# Fitting a minibinder to a Crp/Fnr regulator

How can a small protein grip a surface where greasy side chains, exposed backbone and charges of both signs lie close together? Covering nonpolar atoms is favorable, but any polar group stripped of water needs a new partner. This site, spread over helices, strands and loops, belongs to a Crp/Fnr family transcriptional regulator from Rubellimicrobium.

Target sequence: MPAGHPLLSKLARTLVLSEAEAEAVRAIPVESVAFKADQMISREGDKHSRSCLVMEGVACTSKVVAGGKRQIMALHIRGDGPDLHTLLLKHLDSDIWAVSDCRLAFMTHKDLRTLNREHPRLGEDLWRTTLVEGAIYREWMVNVGQRQADSRMAHLCCEILLRSEEAGLGQDGTCPFPVTQADLSEMTAMSPVHVNRTLQALREQGLISFGKGRLTIHNWPALVTLADFRADYLHLPTAKAA

The starting binder has 72 residues, with two helices joined by an acidic loop.

Starting sequence: MLSDSDLEELLLQAEYKKERRRKFGGKAADGDDDDDVDEDNFTPEEWEELEKLRREFYQKKLENKEKERRRR

All structures here are predicted, and every binding outcome is computed from them rather than measured. Each mutant is built on, and compared with, the incumbent, the best design so far. Substitutions always refer to the binder.

## The loop and the second helix

Problem: What does E8T/E39D/W47L do? Binder Glu8 has no steady partner, Glu39 hydrogen-bonds to the backbone of target Gln181 and Ala182, and Trp47 covers those two residues plus Pro192 and Val193.

Solution: It is expected to enhance affinity and becomes the incumbent. Asp39 keeps the hydrogen bonds and adds one through its own backbone to target Gln181, while Leu47 settles against target Pro192, Val193 and Asn196. The smaller pair may fit more closely, though neither substitution is tested alone.

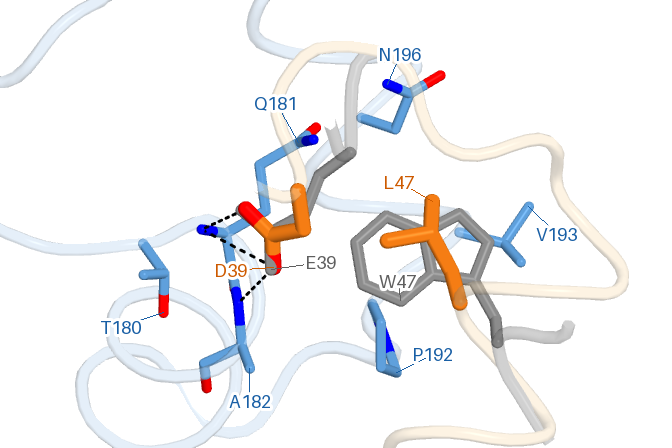
E39D and W47L near target Gln181, Ala182, Pro192 and Val193, with old side chains gray, new ones orange and target residues blue. Each close-up shows one of several predicted models, with close polar atoms joined by dashes; a bond that most other predictions lack is treated as absent in the text.

Problem: How does D6W/Q13K/D39Q/Y58N fare? Binder Asp6 pairs with target Arg43, Gln13 and Asp39 bond to the target backbone, and Tyr58 lies against target Val64, Gly68, Arg70 and Trp97.

Solution: The mutant is expected to be a much weaker binder, and no reliable complex emerges. Losing a broad aromatic contact and two acidic groups together is a plausible cause.

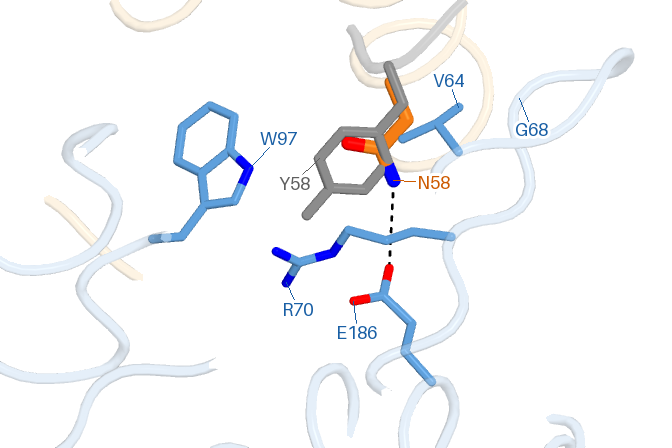
Y58N beside target Val64, Gly68, Arg70 and Trp97.

Problem: What follows from D30E/E48D/L50F/R54G? Binder Asp30 pairs with target Lys212, Glu48 touches target Val193, Leu50 grazes target Ala182, and Arg54 forms salt bridges with target Asp183 and Glu186.

Solution: A large reduction in affinity is expected, with the binder's placement left uncertain. Glycine cannot make salt bridges and tends to loosen helices, so R54G is one suspect among the four.

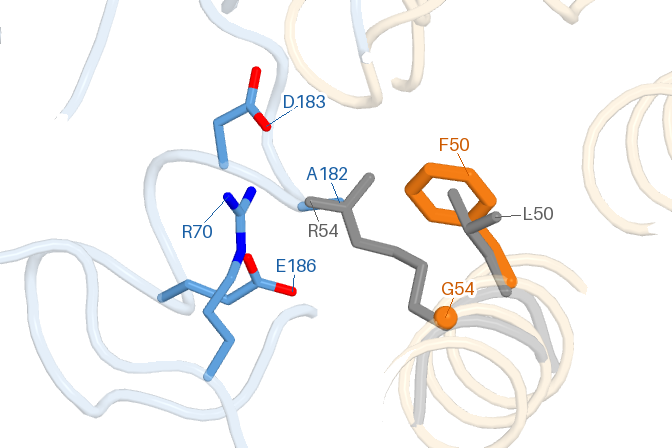
R54G and L50F near target Ala182, Asp183 and Glu186, with the mutant laid onto the earlier design's pose.

Problem: And D36E/R54W? Binder Asp36 sits near the like charge of target Asp101, and Arg54 again starts out paired with target Asp183 and Glu186.

Solution: This too is expected to bind far more weakly, without a well-defined docking position. Tryptophan offers bulk but no positive charge, which probably leaves the target's acids unsatisfied. Glu36 may also contribute.

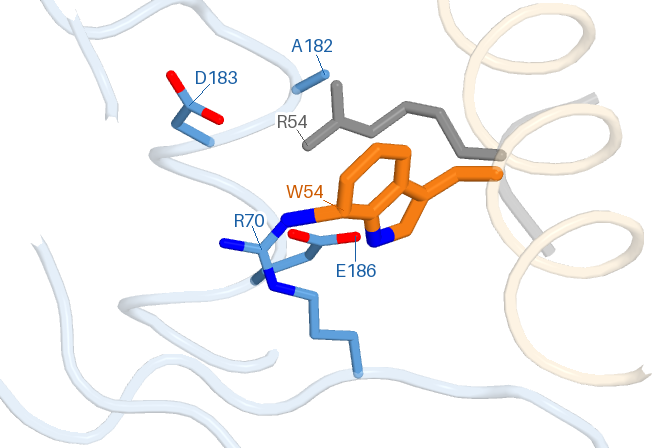
R54W beside target Arg70, Asp183 and Glu186.

## The target's strands and neighboring patches

Problem: What comes of L7K/D40E/Y58F/L62W? Binder Leu7 makes no lasting contact, Asp40 bonds to the backbone of target Lys212, Tyr58 both packs against and hydrogen-bonds to target Arg70, and Leu62 touches target Val64.

Solution: The mutant is expected to be a stronger binder, so all four substitutions carry forward. Glu40 keeps its bond. Phe58 gives up the hydrogen bond but retains its packing, suggesting that the ring matters more than the hydroxyl. Trp62 spreads across target Val64, Val65 and Ala66, and that wider nonpolar cover may help.

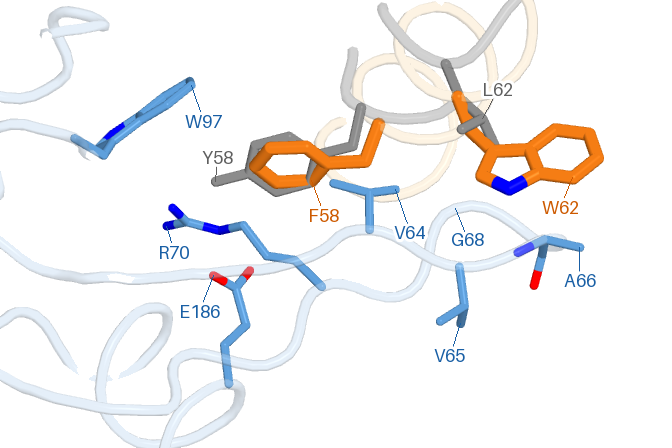
Y58F and L62W near target Val64, Val65, Ala66, Arg70 and Trp97.

Problem: How does K17R/R20Q/E49K/W62R compare? Binder Lys17 brushes target Ala37 and Asp38, Arg20 pairs with that aspartate, Glu49 has no regular partner, and Trp62 covers target Val64 through Ala66.

Solution: Affinity is expected to fall sharply. Arg62 no longer reaches target Ala66, Gln20 loses the salt bridge, and the link from binder Asp6 to target Arg43 disappears. Both thinner packing and lost charge pairs could be responsible.

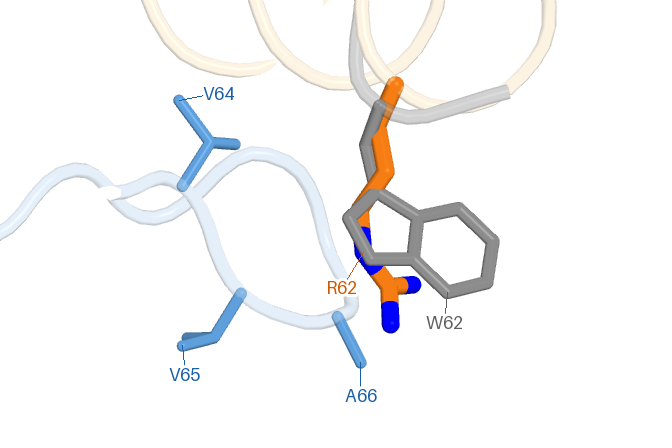
W62R against target Val64, Val65 and Ala66.

Problem: What happens with Q13E/L47R? Binder Gln13 bonds to the backbone of target Asp38, while Leu47 rests on target Pro192, Val193 and Asn196.

Solution: A much weaker binder is expected. Glu13 loses its bond. Arg47 gains one to target Gln181 but leaves Val193, and binder Asp39 and Glu40 each lose a hydrogen bond. A long, charged side chain may suit this largely nonpolar patch poorly and disturb the loop.

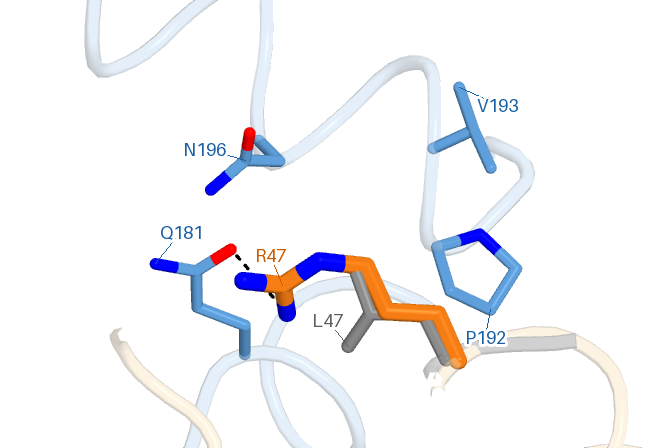
L47R among target Gln181, Pro192, Val193 and Asn196.

Problem: What is the effect of Y16A/R55E/W62R? Binder Tyr16 has no steady contact, Arg55 lies against target Gly68 and the similarly charged Lys69, and Trp62 covers the neighboring valines and alanine.

Solution: The substitutions are expected to reduce affinity greatly, and the model finds no convincing arrangement. W62R recurs here, hinting that the indole matters, although the other changes cannot be excluded.

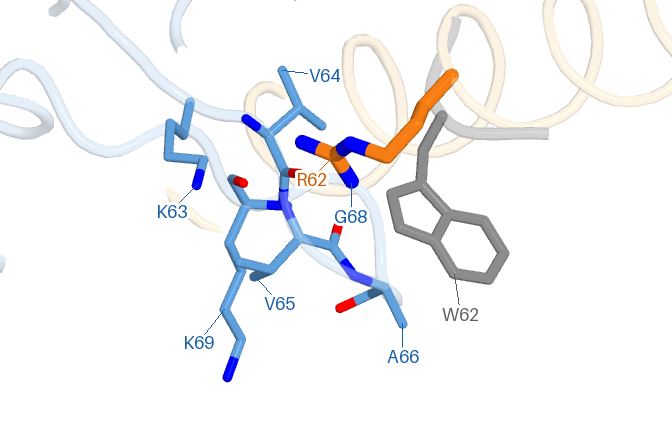
W62R near target Val64, Val65 and Ala66, with the mutant laid onto the earlier design's pose.

## Around the target's helices

Problem: Where does R20M/D39F/L50W/R54K lead? Binder Arg20 and Arg54 pair with target Asp38 and Glu186, respectively, Asp39 bonds to the backbone of target Gln181 and Ala182, and Leu50 skims that alanine.

Solution: It is expected to be a far weaker binder. Phe39 and Trp50 both reach target Pro192, and Lys54 keeps its salt bridge, but position 39 loses its hydrogen bonds and Met20 has no partner. Added bulk apparently cannot replace those polar contacts.

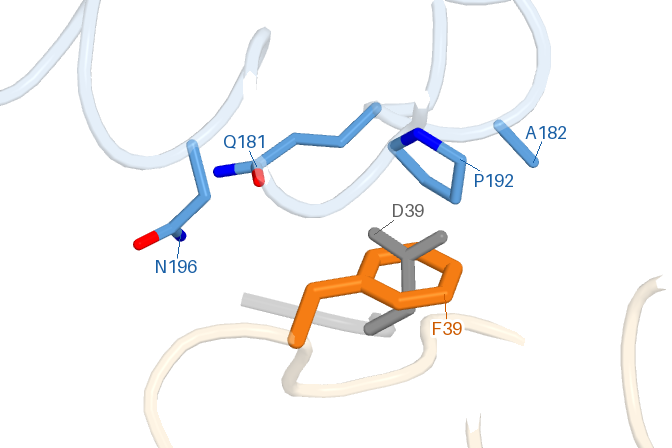
D39F near target Gln181, Ala182 and Pro192, with the old binder laid onto the new pose.

Problem: What about R20F/D32I/L47H/F58L? Binder Arg20 pairs with target Asp38, Asp32 has no settled contact, Leu47 touches target Pro192, Val193 and Asn196, and Phe58 meets target Val64, Gly68, Arg70 and Trp97.

Solution: A steep loss of affinity is expected. Leu58 keeps the same neighbors, and binder Lys17 takes over the salt bridge that Phe20 cannot make. His47, however, shifts from target Val193 toward Gln181, and the loop loses hydrogen bonds. The resemblance to L47R suggests a shared cause.

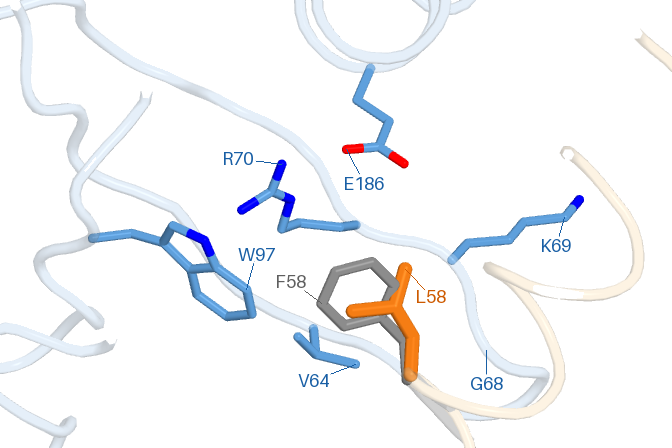
F58L among target Val64, Gly68, Arg70 and Trp97.

Problem: How does K17E/E40A/E48R/R54D turn out? Binder Lys17 grazes target Asp38, Glu40 bonds to the backbone of target Lys212, Glu48 touches target Val193, and Arg54 pairs with target Glu186.

Solution: The mutant is expected to bind much more weakly and cannot be placed with confidence. Asp54 and Glu17 would each face an acid on the target, making repulsion a likely contributor.

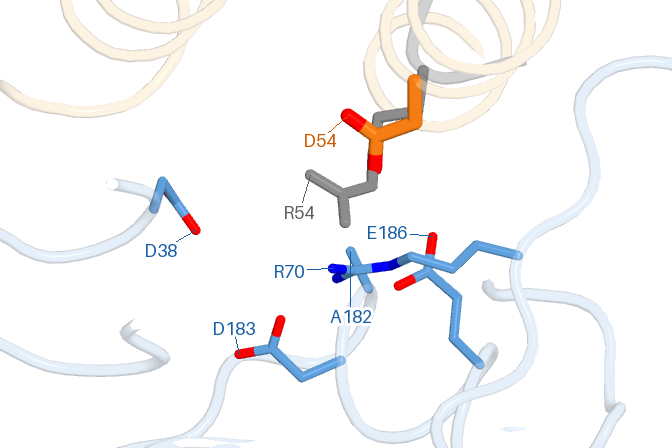
R54D near target Arg70, Asp183 and Glu186.

Problem: What does R54K/F57T change? Binder Arg54 touches target Ala182 and pairs with Glu186, and Phe57 leans on target Trp97.

Solution: Affinity is expected to stay about the same, and the incumbent stands. Lys54 preserves the salt bridge, while both Thr57 and binder Phe58 lose touch with target Trp97. Positive charge seems to be the main need at position 54, and the ring at 57 appears dispensable here.

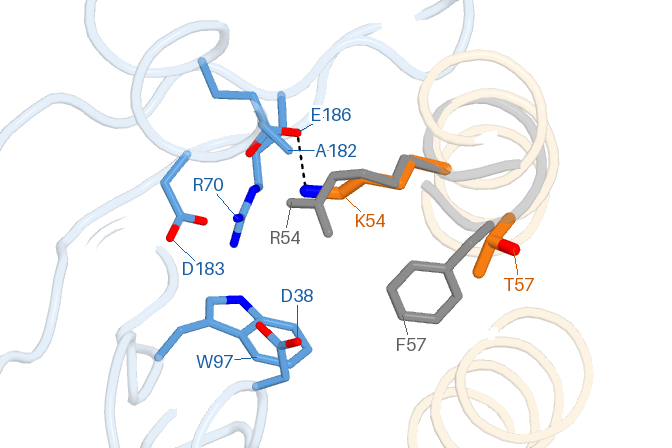
R54K and F57T near target Trp97, Ala182 and Glu186.

## The acidic patch and the nonpolar contacts

Problem: What results from D36K/K61M? Binder Asp36 only brushes target Ala37, and Lys61 lies against target Trp97.

Solution: The pair is expected to enhance affinity, and this mutant takes over as incumbent. Lys36 forms salt bridges with target Asp38 and Asp183, bonds to the backbone of Val99, and packs against Ala37 and Thr180. Met61 keeps its contact without carrying a charge. The lysine's new network is the more evident explanation, though methionine may share the credit.

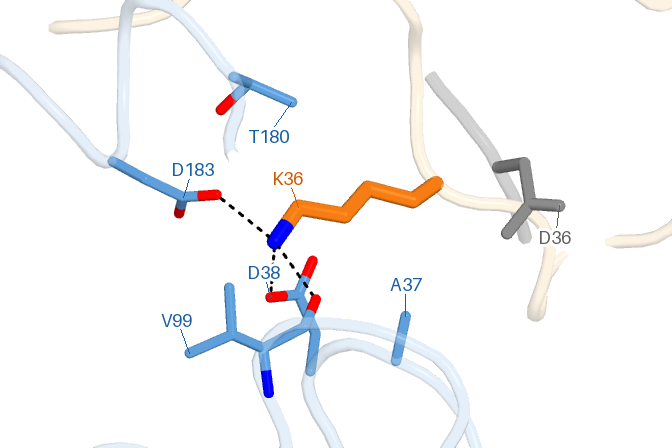
D36K among target Ala37, Asp38, Val99, Thr180 and Asp183.

Problem: How does D6E/L47Q/R55L/F57S perform? Binder Asp6 pairs with target Arg43, Leu47 covers target Pro192, Val193 and Asn196, Arg55 meets target Gly68 and Lys69, and Phe57 touches target Trp97.

Solution: It is expected to be a much weaker binder. Leu55 keeps its packing, but Glu6 loses the salt bridge, Ser57 makes no lasting contact, and Gln47 retains only target Pro192. Binder Pro44 and Glu48 also leave target Val193, so this end of the helix probably sits less snugly.

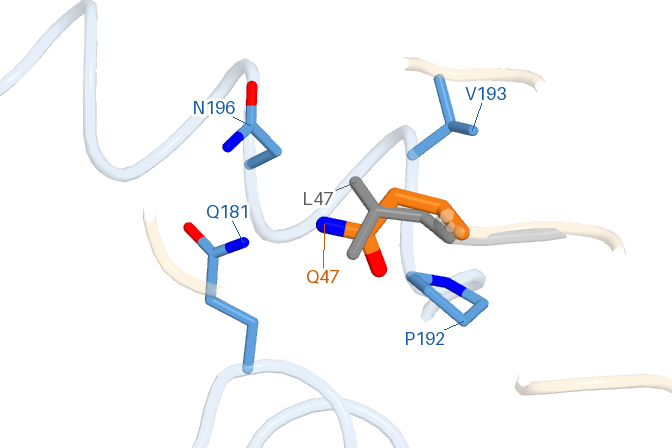
L47Q near target Pro192, Val193 and Asn196.

Problem: What is the outcome of R54K/R55E? Binder Arg54 pairs with target Glu186, and Arg55 packs beside the like charge of target Lys69.

Solution: Little change in affinity is expected, so the incumbent remains. Lys54 holds its salt bridge and Glu55 makes a new one with target Lys69. Exposure to water may blunt that pair's value. The result also suggests that R55E was not the main trouble in Y16A/R55E/W62R.

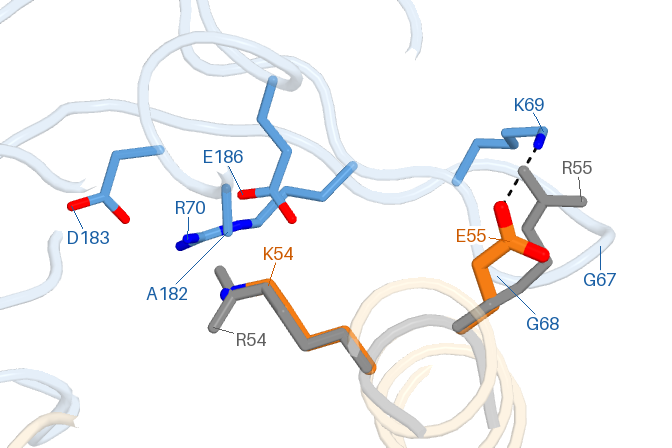
R54K and R55E near target Lys69, Arg70 and Glu186.

Problem: What does E9S/K36D/E40D/L47V bring? Binder Glu9 pairs with target Arg43, Lys36 bridges target Asp38 and Asp183, Glu40 bonds to the backbone of target Lys212, and Leu47 spans target Pro192, Val193 and Asn196.

Solution: These substitutions are expected to reduce affinity markedly. Asp40 keeps its bond, but Ser9 loses its salt bridge, Val47 falls short of target Asn196, and Asp36 faces target Asp38 and Asp101. Turning attraction into repulsion at position 36 probably accounts for part of the drop.

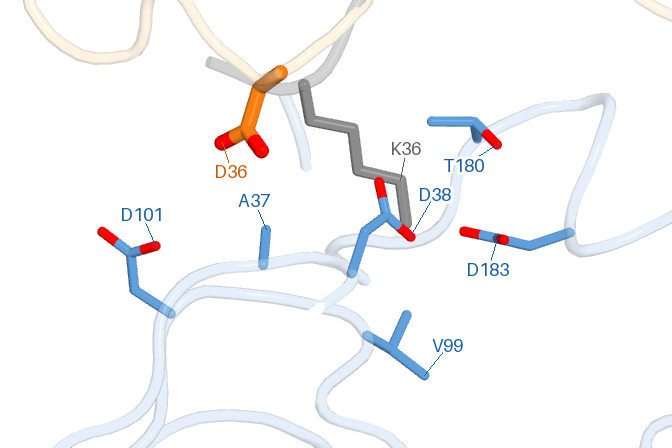
K36D near target Asp38, Asp101 and Asp183.

Problem: How does E9S/F57I/W62L/E68D fare? Binder Glu9 pairs with target Arg43, Phe57 touches target Trp97, Trp62 covers target Val64 through Ala66, and Glu68 has no steady partner.

Solution: A weaker binder is expected, and the incumbent is kept. Ser9 gives up the salt bridge, Ile57 loses contact, and Leu62 misses target Ala66. Since F57T was tolerated earlier, the changes at positions 9 and 62 are likelier causes.

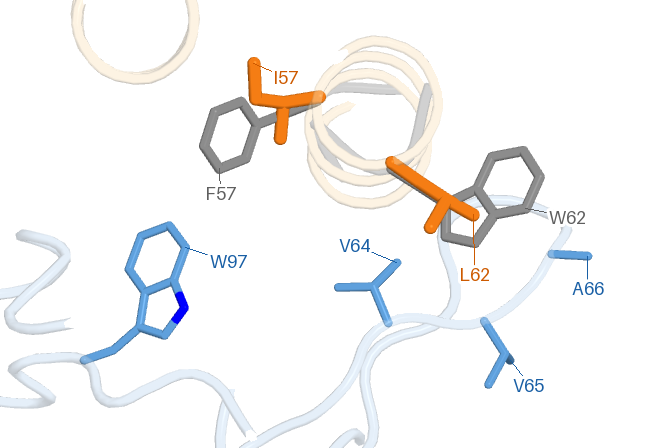
W62L and F57I near target Val64, Val65, Ala66 and Trp97.

## The whole interface

The best design is the D36K/K61M mutant, which carries L7K/E8T/D36K/E39D/D40E/W47L/Y58F/K61M/L62W relative to the start. It is expected to be a far stronger binder than the starting design, and its interface is predicted with confidence.

Final sequence: MLSDSDKTELLLQAEYKKERRRKFGGKAADGDDDDKVDDENFTPEELEELEKLRREFFQKMWENKEKERRRR

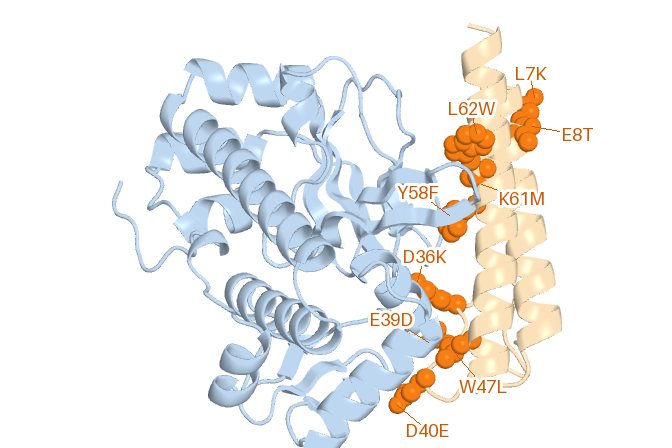
The final complex, with the target pale blue, the binder pale orange and side chains that differ from the start as orange spheres.

Because substitutions came in groups, each preference is an inference. On the binder's second helix, the predictions favor leucine at 47 against target Pro192 and Val193, an aromatic ring at 58 beside target Val64 and Arg70, and tryptophan at 62 over target Val64 through Ala66. Position 54 calls for arginine or lysine to meet target Glu186. Methionine suits 61, while 55 and 57 seem more forgiving.

In the loop, the predictions favor lysine at 36 between target Asp38 and Asp183, and aspartate at 39 against the backbone of target Gln181 and Ala182. On the first helix, they favor keeping Asp6 and Glu9 opposite target Arg43, and Arg20 opposite target Asp38.

They argue against acids at 36, loss of positive charge at 54, polar side chains at 47 or 62, and bulk that displaces the hydrogen bonds at 39.